The target is a protein-tyrosine-phosphatase from a Rhodospirillaceae bacterium.

Target sequence: MIKILFVCTGNICRSPTAHGILRDRLIKTGLATRAVADSAATHAYHVGEPPDKRSIATAKKHGIDISDLRARQVAPADFAEANVIAAMEDKHHRHLLGLCPPGLEGRIRPLMSFVPGSARLNVPDPYSGDDSFDQVFAMITAGVDGLLDHLRQTLLTDAG

Starting minibinder: MLKEEPQEEFVAYKADLRRRARAGEITVDEAFEAYDRGMEEHFPPEWAEKWKALRDADPEFFRRAMRR

Backbone model:
């Protein structure tokens, strides 16, 4: 079972959106028995909370239900269990490098690094309202779809 | 639980431990001992305890990861 962990600051806007999108993709493509999505926060600000209602509404417009998800903070086990840890921003990437056991740092990747030619590597935080939830959703979708393509080419290339 | 970004020097220190272990300058076990001391200095005890428990449950997995 390949595990993908999406990480942002609070685990209520960006990372649960990515989690829901990948979960939906895995079910629809018949890969849910080979890979699983998860998400977590760098900080404990929102532990136990559902996703931000604006993120839930935005995902629902695209047929994706994230209302069942609950925020949690990253834990040591996450670094051993997740095959890919996708960071929403540079600051999340740096934070995860500091927490990561030695030897597992290569598992931590920017989400947008999976989108060839992306002009932006940081997924903006829509929480403050400076950025559109719709724009952030589209960006995360591109990142998740790129990540899934990568998985098919590398970790899911089981021909035998 | 951590509220602050881990310091850059600790990230660099971990990378150096891995490099030295891969080069044979120190053993993998010596590198883990140094890493544990660093974890105890920079993080809450709960985090260090959980990390050690994970390593103890599957030590060869973490040794292989260190050598990579």
């Amino acid at each position: 079972m390949i595990k993908i962990l999406f990480v942002c600051t609070g685990n209520i806007c960006r990372s649960p959106t990515a989690h829901g999108i990948l979960r939906d993709r895995l079910i629809k493509t018949g890969l849910a028995t080979r890979a699983v999505a998860d998400s977590a926060a760098t900080h404990a600000y929102h532990v136990g909370e559902p996703p931000d209602k604006r993120s839930i509404a935005t995902a629902k417009k695209h047929g994706i239900d994230i209302s069942d998800l609950r925020a949690r903070q990253v834990a040591p086990a996450d670094f051993a269990e997740a095959n890919v840890i996708a960071a929403m921003e540079d600051k999340h990437h740096r934070h995860l490098l500091g927490l990561c056991p030695p030897g597992l740092e290569g598992r931590i990747r920017p989400l947008m690094s999976f989108v060839p030619g992306s002009a932006r590597l940081n997924v903006p935080d829509p929480y403050s309202g400076d950025d559109s939830f719709d724009q952030v959703f589209a960006m995360i979708t591109a990142g998740v779809d790129g990540l899934l393509d990568h998985l098919r080419q590398t970790l899911l290339t089981d021909a035998g | 639980m951590l509220k602050e970004e881990p310091q850059e020097e600790f990230v660099a220190y971990k990378a150096d431990l891995r490099r030295r272990a891969r080069a044979g300058e120190i053993t993998v076990d010596e590198a883990f001992e140094a890493y544990d001391r660093g974890m105890e200095e920079h993080f809450p005890p709960e985090w260090a305890e959980k990390w050690k428990a994970l390593r103890d449950a599957d030590p060869e997995f973490f040794r292989r990861a260190m050598r990579r």

All structures here, and all effects of changes on binding, are computed rather than measured.

Q: Binder Q7, in helix 1, has no steady target contact, and K50, in helix 3, rests on target P76. After Q7V+K50V, is the binder predicted to attach better?

A: Yes, and this variant becomes the parent, the design on which further changes are made. V7 meets target H95 and L99, while V50 stays on P76. Nearby, binder L54 shifts from target P76 and A77 to A80. Small nonpolar side chains probably suit these surfaces, though neither change can be credited alone.

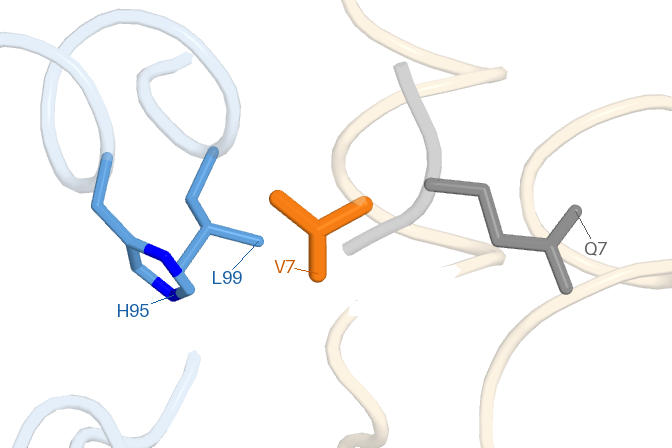
Q7V near target H95 and L99, with the old binder laid onto the new pose (old side chain gray, new orange, target residues blue). Each close-up shows one of several predicted models, with close polar atoms joined by dashes; the text follows the consensus of the predictions, so the two can differ.

Q: Binder E4 hydrogen-bonds to target H43, R18 touches target P102 and forms a salt bridge with E105, and E46 lies against target P76. Is E4R+R18K+E46Q harmful or helpful?

A: Harmful, by prediction, so the parent stays. R4 finds no steady partner, and K18 and Q46 only graze target E105 and P76. Binder M1 and L2 lose contacts too, so the cost may be spread over several sites.

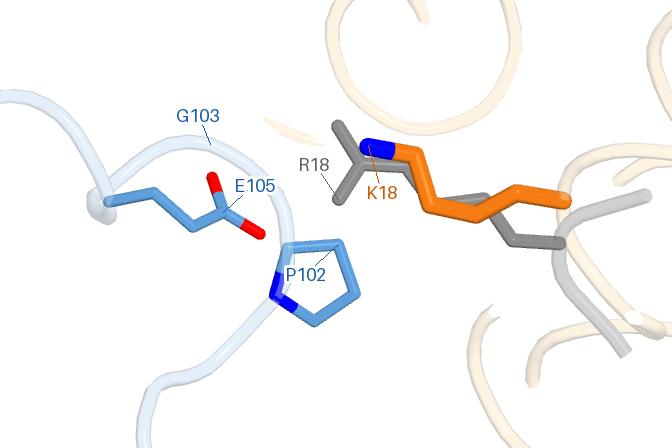
R18K with target P102, G103 and E105.

Q: Binder V11, in helix 1, sits against target G98. Verdict on V11R?

A: Neutral in the prediction, and not kept. R11 retains G98 and reaches target R94, but repulsion between the positive charges may cancel the added contact.

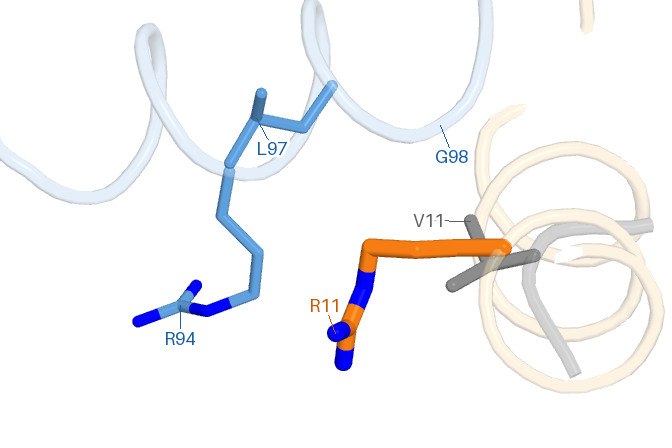
V11R with target R94, L97 and G98.

Q: Binder V11 touches target G98, R18 meets target P102 and E105, and W51, in helix 3, covers target P101. Is attachment expected to improve after V11I+R18M+W51E?

A: Yes, greatly, and this is the new parent. I11, M18 and E51 still touch target G98, P102 and P101 respectively, although the salt bridge is gone. Binder L54 gains P101, while binder M66 draws back from P102. A more hydrophobic face on helix 1 may fit better, but this variant cannot separate the changes.

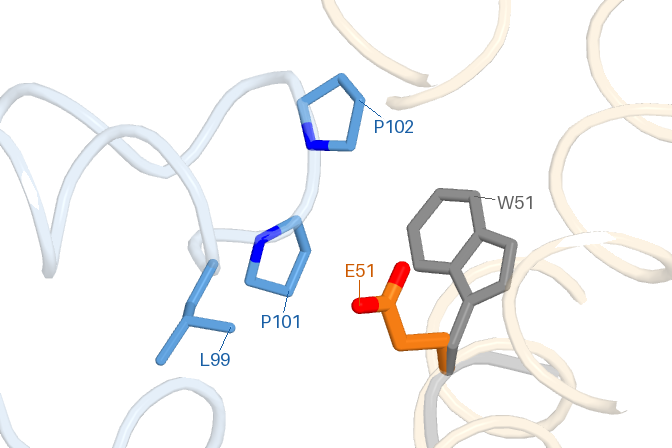
W51E with target L99, P101 and P102.

Q: Binder M18 touches target P102. In helix 3, E46 touches target P76, and W47 spans target A75, P76 and F79. Is M18F+E46Q+W47F harmful or helpful?

A: Very harmful, the prediction suggests, and it is dropped. The binder can no longer be placed with confidence, so its new contacts are unknown. A smaller ring at 47 or a stiffer side chain at 18 could be responsible, as could the lost charge at 46.

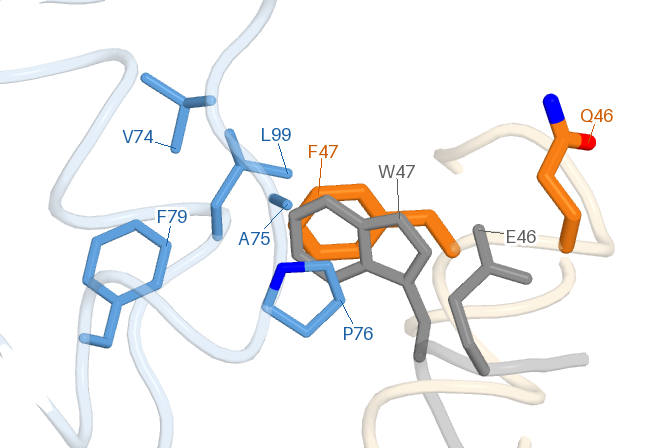
W47F+E46Q with target V74, A75, P76, F79 and L99.

Q: In binder helix 4, F61 lies on target G103 and L104, and M66 just brushes target P102. Verdict on F61H+M66N?

A: Strongly detrimental as computed, so the parent stands. No reliable bound arrangement emerges. Both changes add polarity opposite a largely nonpolar loop, which may be the trouble.

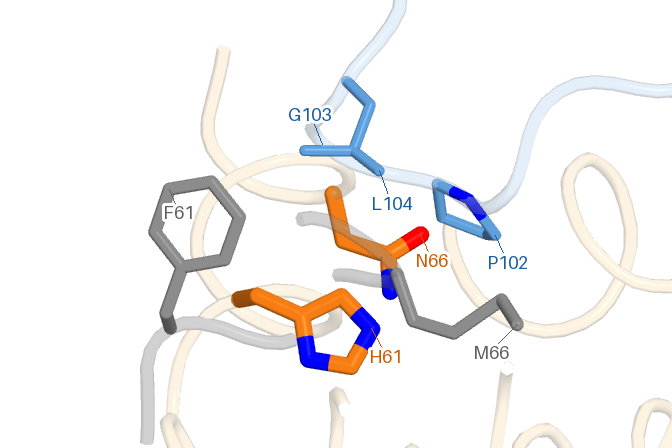
F61H+M66N with target P102, G103 and L104.

Q: Binder V50 contacts target P76. Could you say whether the binder attaches better after V50L?

A: No, it is predicted to attach far less well, and valine stays. L50 keeps P76 and adds target A80, so the contacts do not explain the loss. Perhaps the longer side chain crowds this target helix.

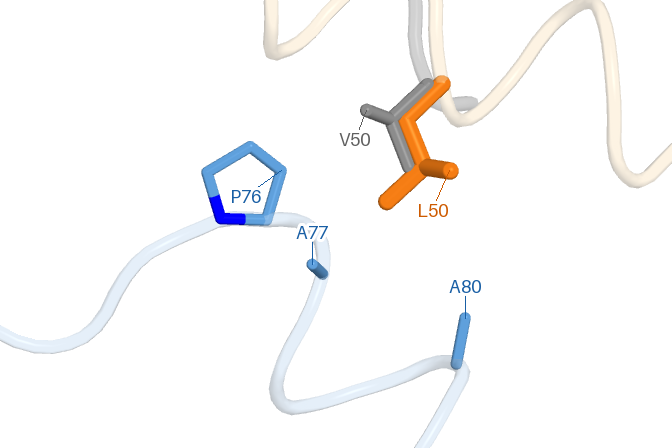
V50L with target P76, A77 and A80.

Q: Binder W47 covers target A75, P76 and F79, and F61 covers target G103 and L104. Is W47L+F61Q harmful or helpful?

A: Very harmful to predicted binding, and not kept. The binder's placement becomes uncertain. Removing aromatic rings from separate parts of the interface probably costs much nonpolar contact, though each change's share is unknown.

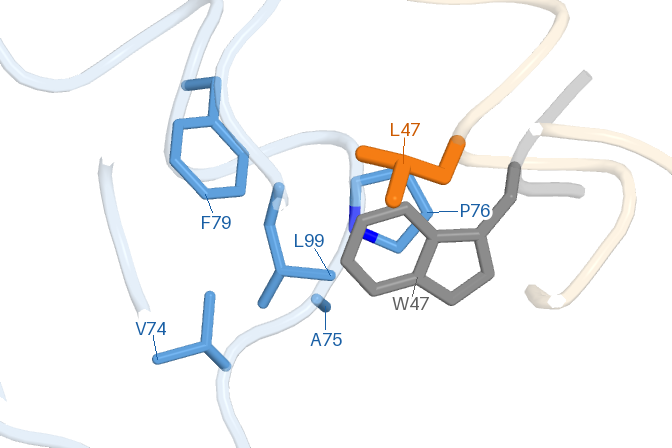
W47L with target V74, A75, P76, F79 and L99.

Q: Binder E51 leans on target P101. Verdict on E51R?

A: Strongly detrimental in the model, so the parent is unchanged. There is no trustworthy complex to inspect, but a long, positively charged side chain may be hard to accommodate beside this proline.

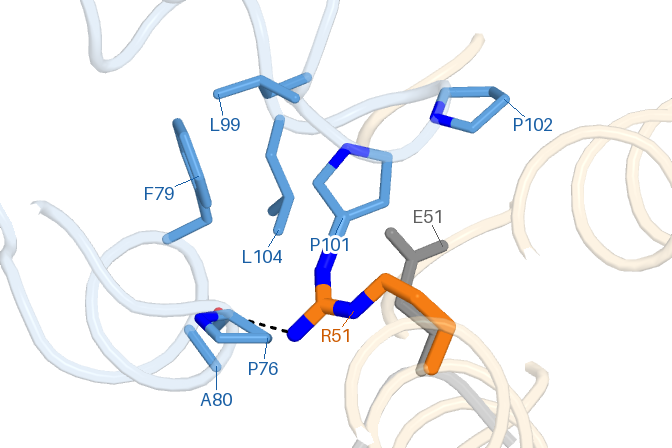
E51R with target P76, F79, A80, L99, P101, P102 and L104.

Q: Binder E4, at the start of helix 1, now touches target H43 and hydrogen-bonds to target Y45. Does E4Y improve predicted attachment?

A: No, it makes it far worse, and glutamate stays. The binder has no dependable position on the target. A bulky, neutral ring may be unable to replace the carboxylate's hydrogen bond.

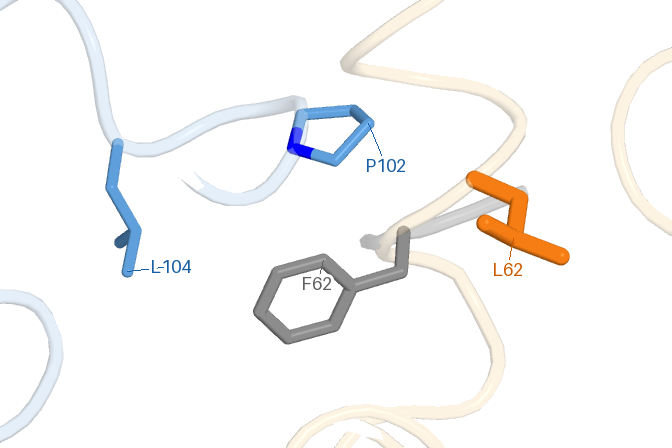
F62L with target P102 and L104.

Q: Binder F62, in helix 4, rests against target L104. Is F62L harmful or helpful?

A: Very harmful, going by the prediction, and it is discarded. No convincing placement is found. Leucine is also hydrophobic, so the ring's size or shape seems to matter, either at the interface or within the binder's own fold.

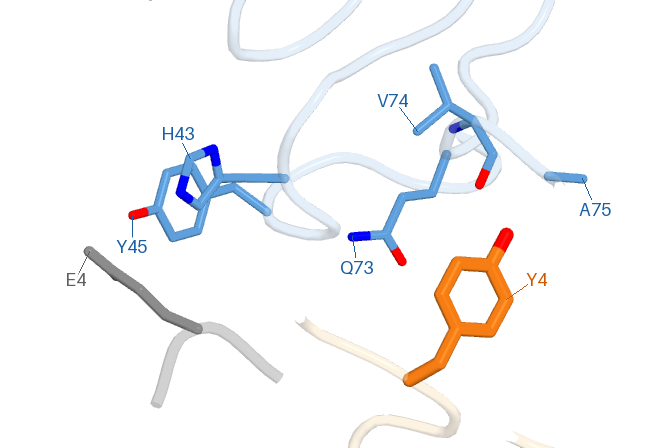
E4Y, with the variant laid onto the parent's pose, near target H43, Y45, Q73, V74 and A75.

Q: Binder W47 spans target A75, P76 and F79, and V50, a helical turn away, also touches P76. Verdict on W47V+V50W?

A: Strongly detrimental by prediction, and not carried forward. The modelled complex is unreliable. The swap preserves the amino acid composition, which suggests that where the bulk sits is what counts.

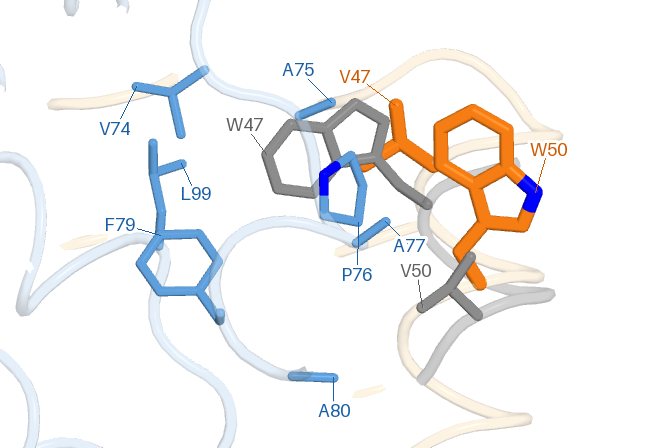
W47V+V50W with target A75, P76, A77, F79 and A80.

Q: Binder E4 meets target H43 and Y45, and L54, in helix 3, touches target A80 and P101. After E4L+L54F, is the binder expected to attach better?

A: No, far less well, so the parent remains. Where the binder sits is now unclear. L4 cannot make a side-chain hydrogen bond, and F54 may be too large for its space; either could account for the loss.

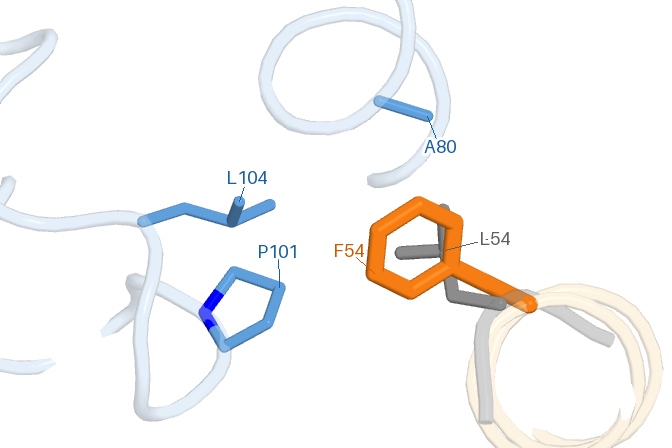
L54F, with the variant laid onto the parent's pose, near target A80, P101 and L104.

Q: Binder V7 nestles against target L99. Is V7I harmful or helpful?

A: Very harmful, as computed, and valine is retained. I7 still touches L99, so the contacts offer no explanation. There may be little room for even one more carbon.

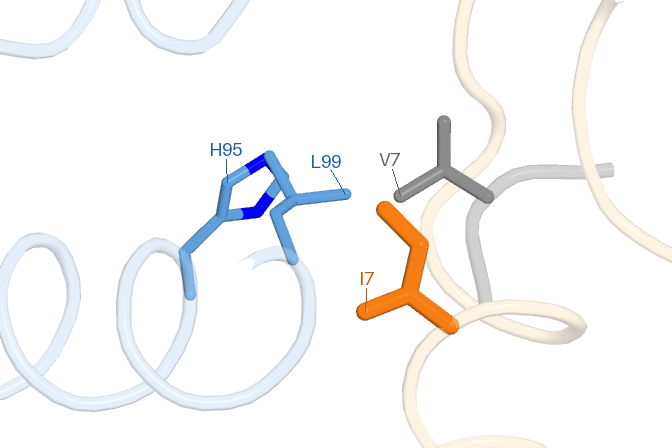
V7I with target H95 and L99.

Q: Binder E51 lies against target P101. Verdict on E51W?

A: Beneficial in the prediction, giving a new parent. The restored tryptophan covers target P101 and P102, and binder F62 and A65 also reach P102. An aromatic face probably suits these proline rings better than charged glutamate or arginine does. This also implies that the earlier gain from V11I+R18M+W51E came from V11I, R18M or both.

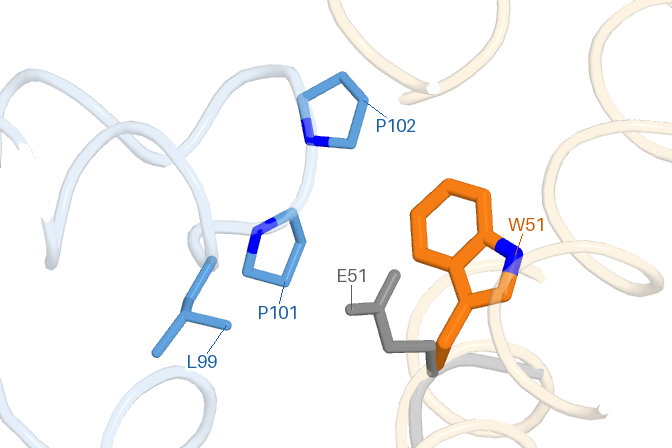
E51W with target L99, P101 and P102.

Q: Binder Y35, in helix 2, touches target P102. Could you say whether Y35M makes the binder attach better?

A: Yes, it is predicted to, and the variant becomes the parent. M35 stays on P102, which binder K14 and F32 now also touch as A65 leaves it. Binder W51 gains target C100. Flexible methionine may let its neighbours settle more closely around the loop.

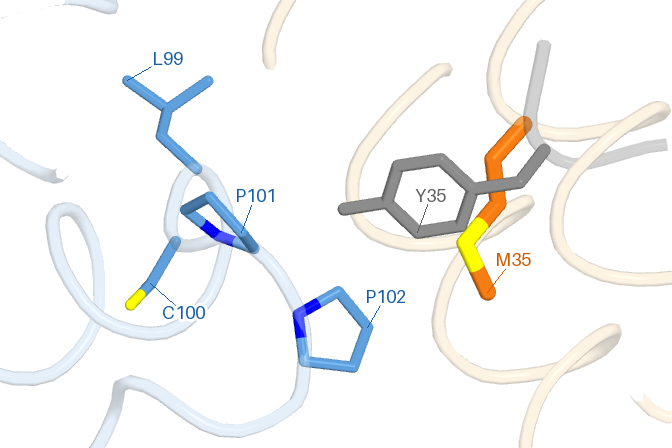
Y35M with target L99, C100, P101 and P102.

Q: Binder V7 contacts target L99, and M66 now rests on target P102. Is V7I+M66I harmful or helpful?

A: Very harmful to modelled binding, so it is set aside. I7 touches target H95 and L99, while I66 has no lasting target contact. V7I alone was very costly in an earlier parent and may explain this result, with the loss at P102 possibly adding to it.

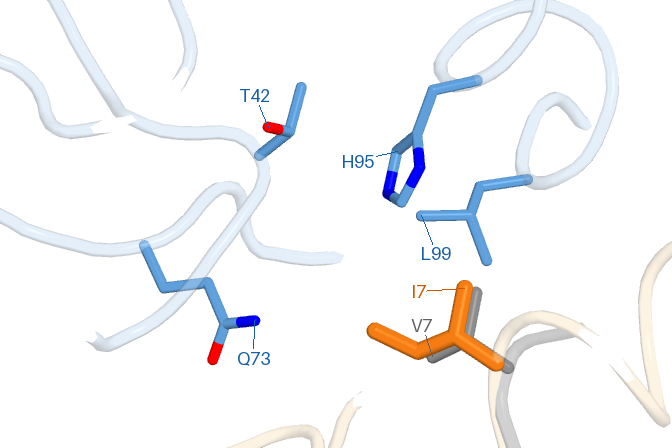
V7I with target T42, Q73, H95 and L99.

Q: Binder F61 sits on target G103 and L104. Verdict on F61Y?

A: Neutral, by prediction, and the parent stays. Y61 keeps target G103 and hydrogen-bonds to its backbone, but loses L104. The gain and the loss may roughly balance.

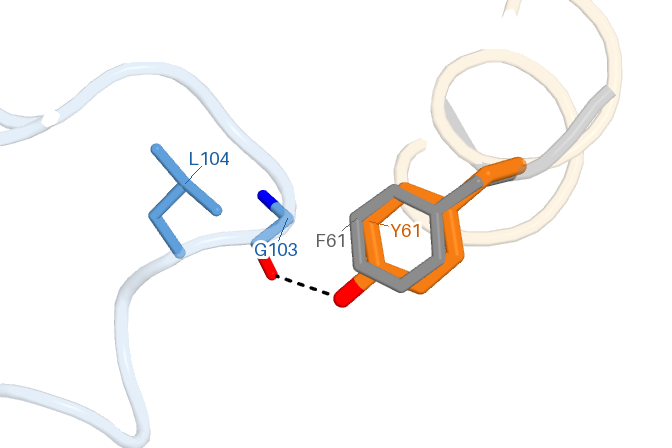
F61Y with target G103 and L104.

The best design carries Q7V+V11I+R18M+Y35M+K50V. It is predicted to bind far better than the start, with a confidently modelled interface.

Final minibinder: MLKEEPVEEFIAYKADLMRRARAGEITVDEAFEAMDRGMEEHFPPEWAEVWKALRDADPEFFRRAMRR

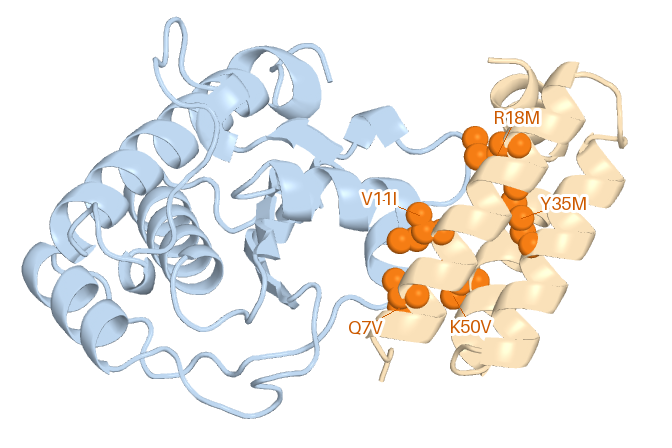
The final complex, with the target pale blue, the binder pale orange and side chains that differ from the start as orange spheres.

The predictions favor a closely fitted, mostly nonpolar surface around the target loop from C100 to L104. Binder M18, F32, M35, W51, F62 and M66 gather around target P102, and binder L54 bridges target A80 and P101. Tryptophan is preferred to glutamate or arginine at binder position 51, methionine to tyrosine at 35, and phenylalanine to leucine at 62. Position 61 accepts phenylalanine or tyrosine.

Against target A75, P76 and F79, the favored arrangement is a large binder W47 beside a small V50, although W47 was only ever replaced alongside other changes. In helix 1, binder V7 and I11 supply nonpolar contact with target L99 and G98. Polar side chains have specific partners: binder E4 hydrogen-bonds to target Y45, and binder K14, never varied, to the backbone of target L97, G98 and C100.

The predictions argue against isoleucine at binder position 7, leucine at 50, giving up the glutamate at 4, and combinations that shrink W47 or put histidine or glutamine at 61. Extra contact alone does not ensure better predicted binding, because size and shape appear to matter as much as hydrophobicity.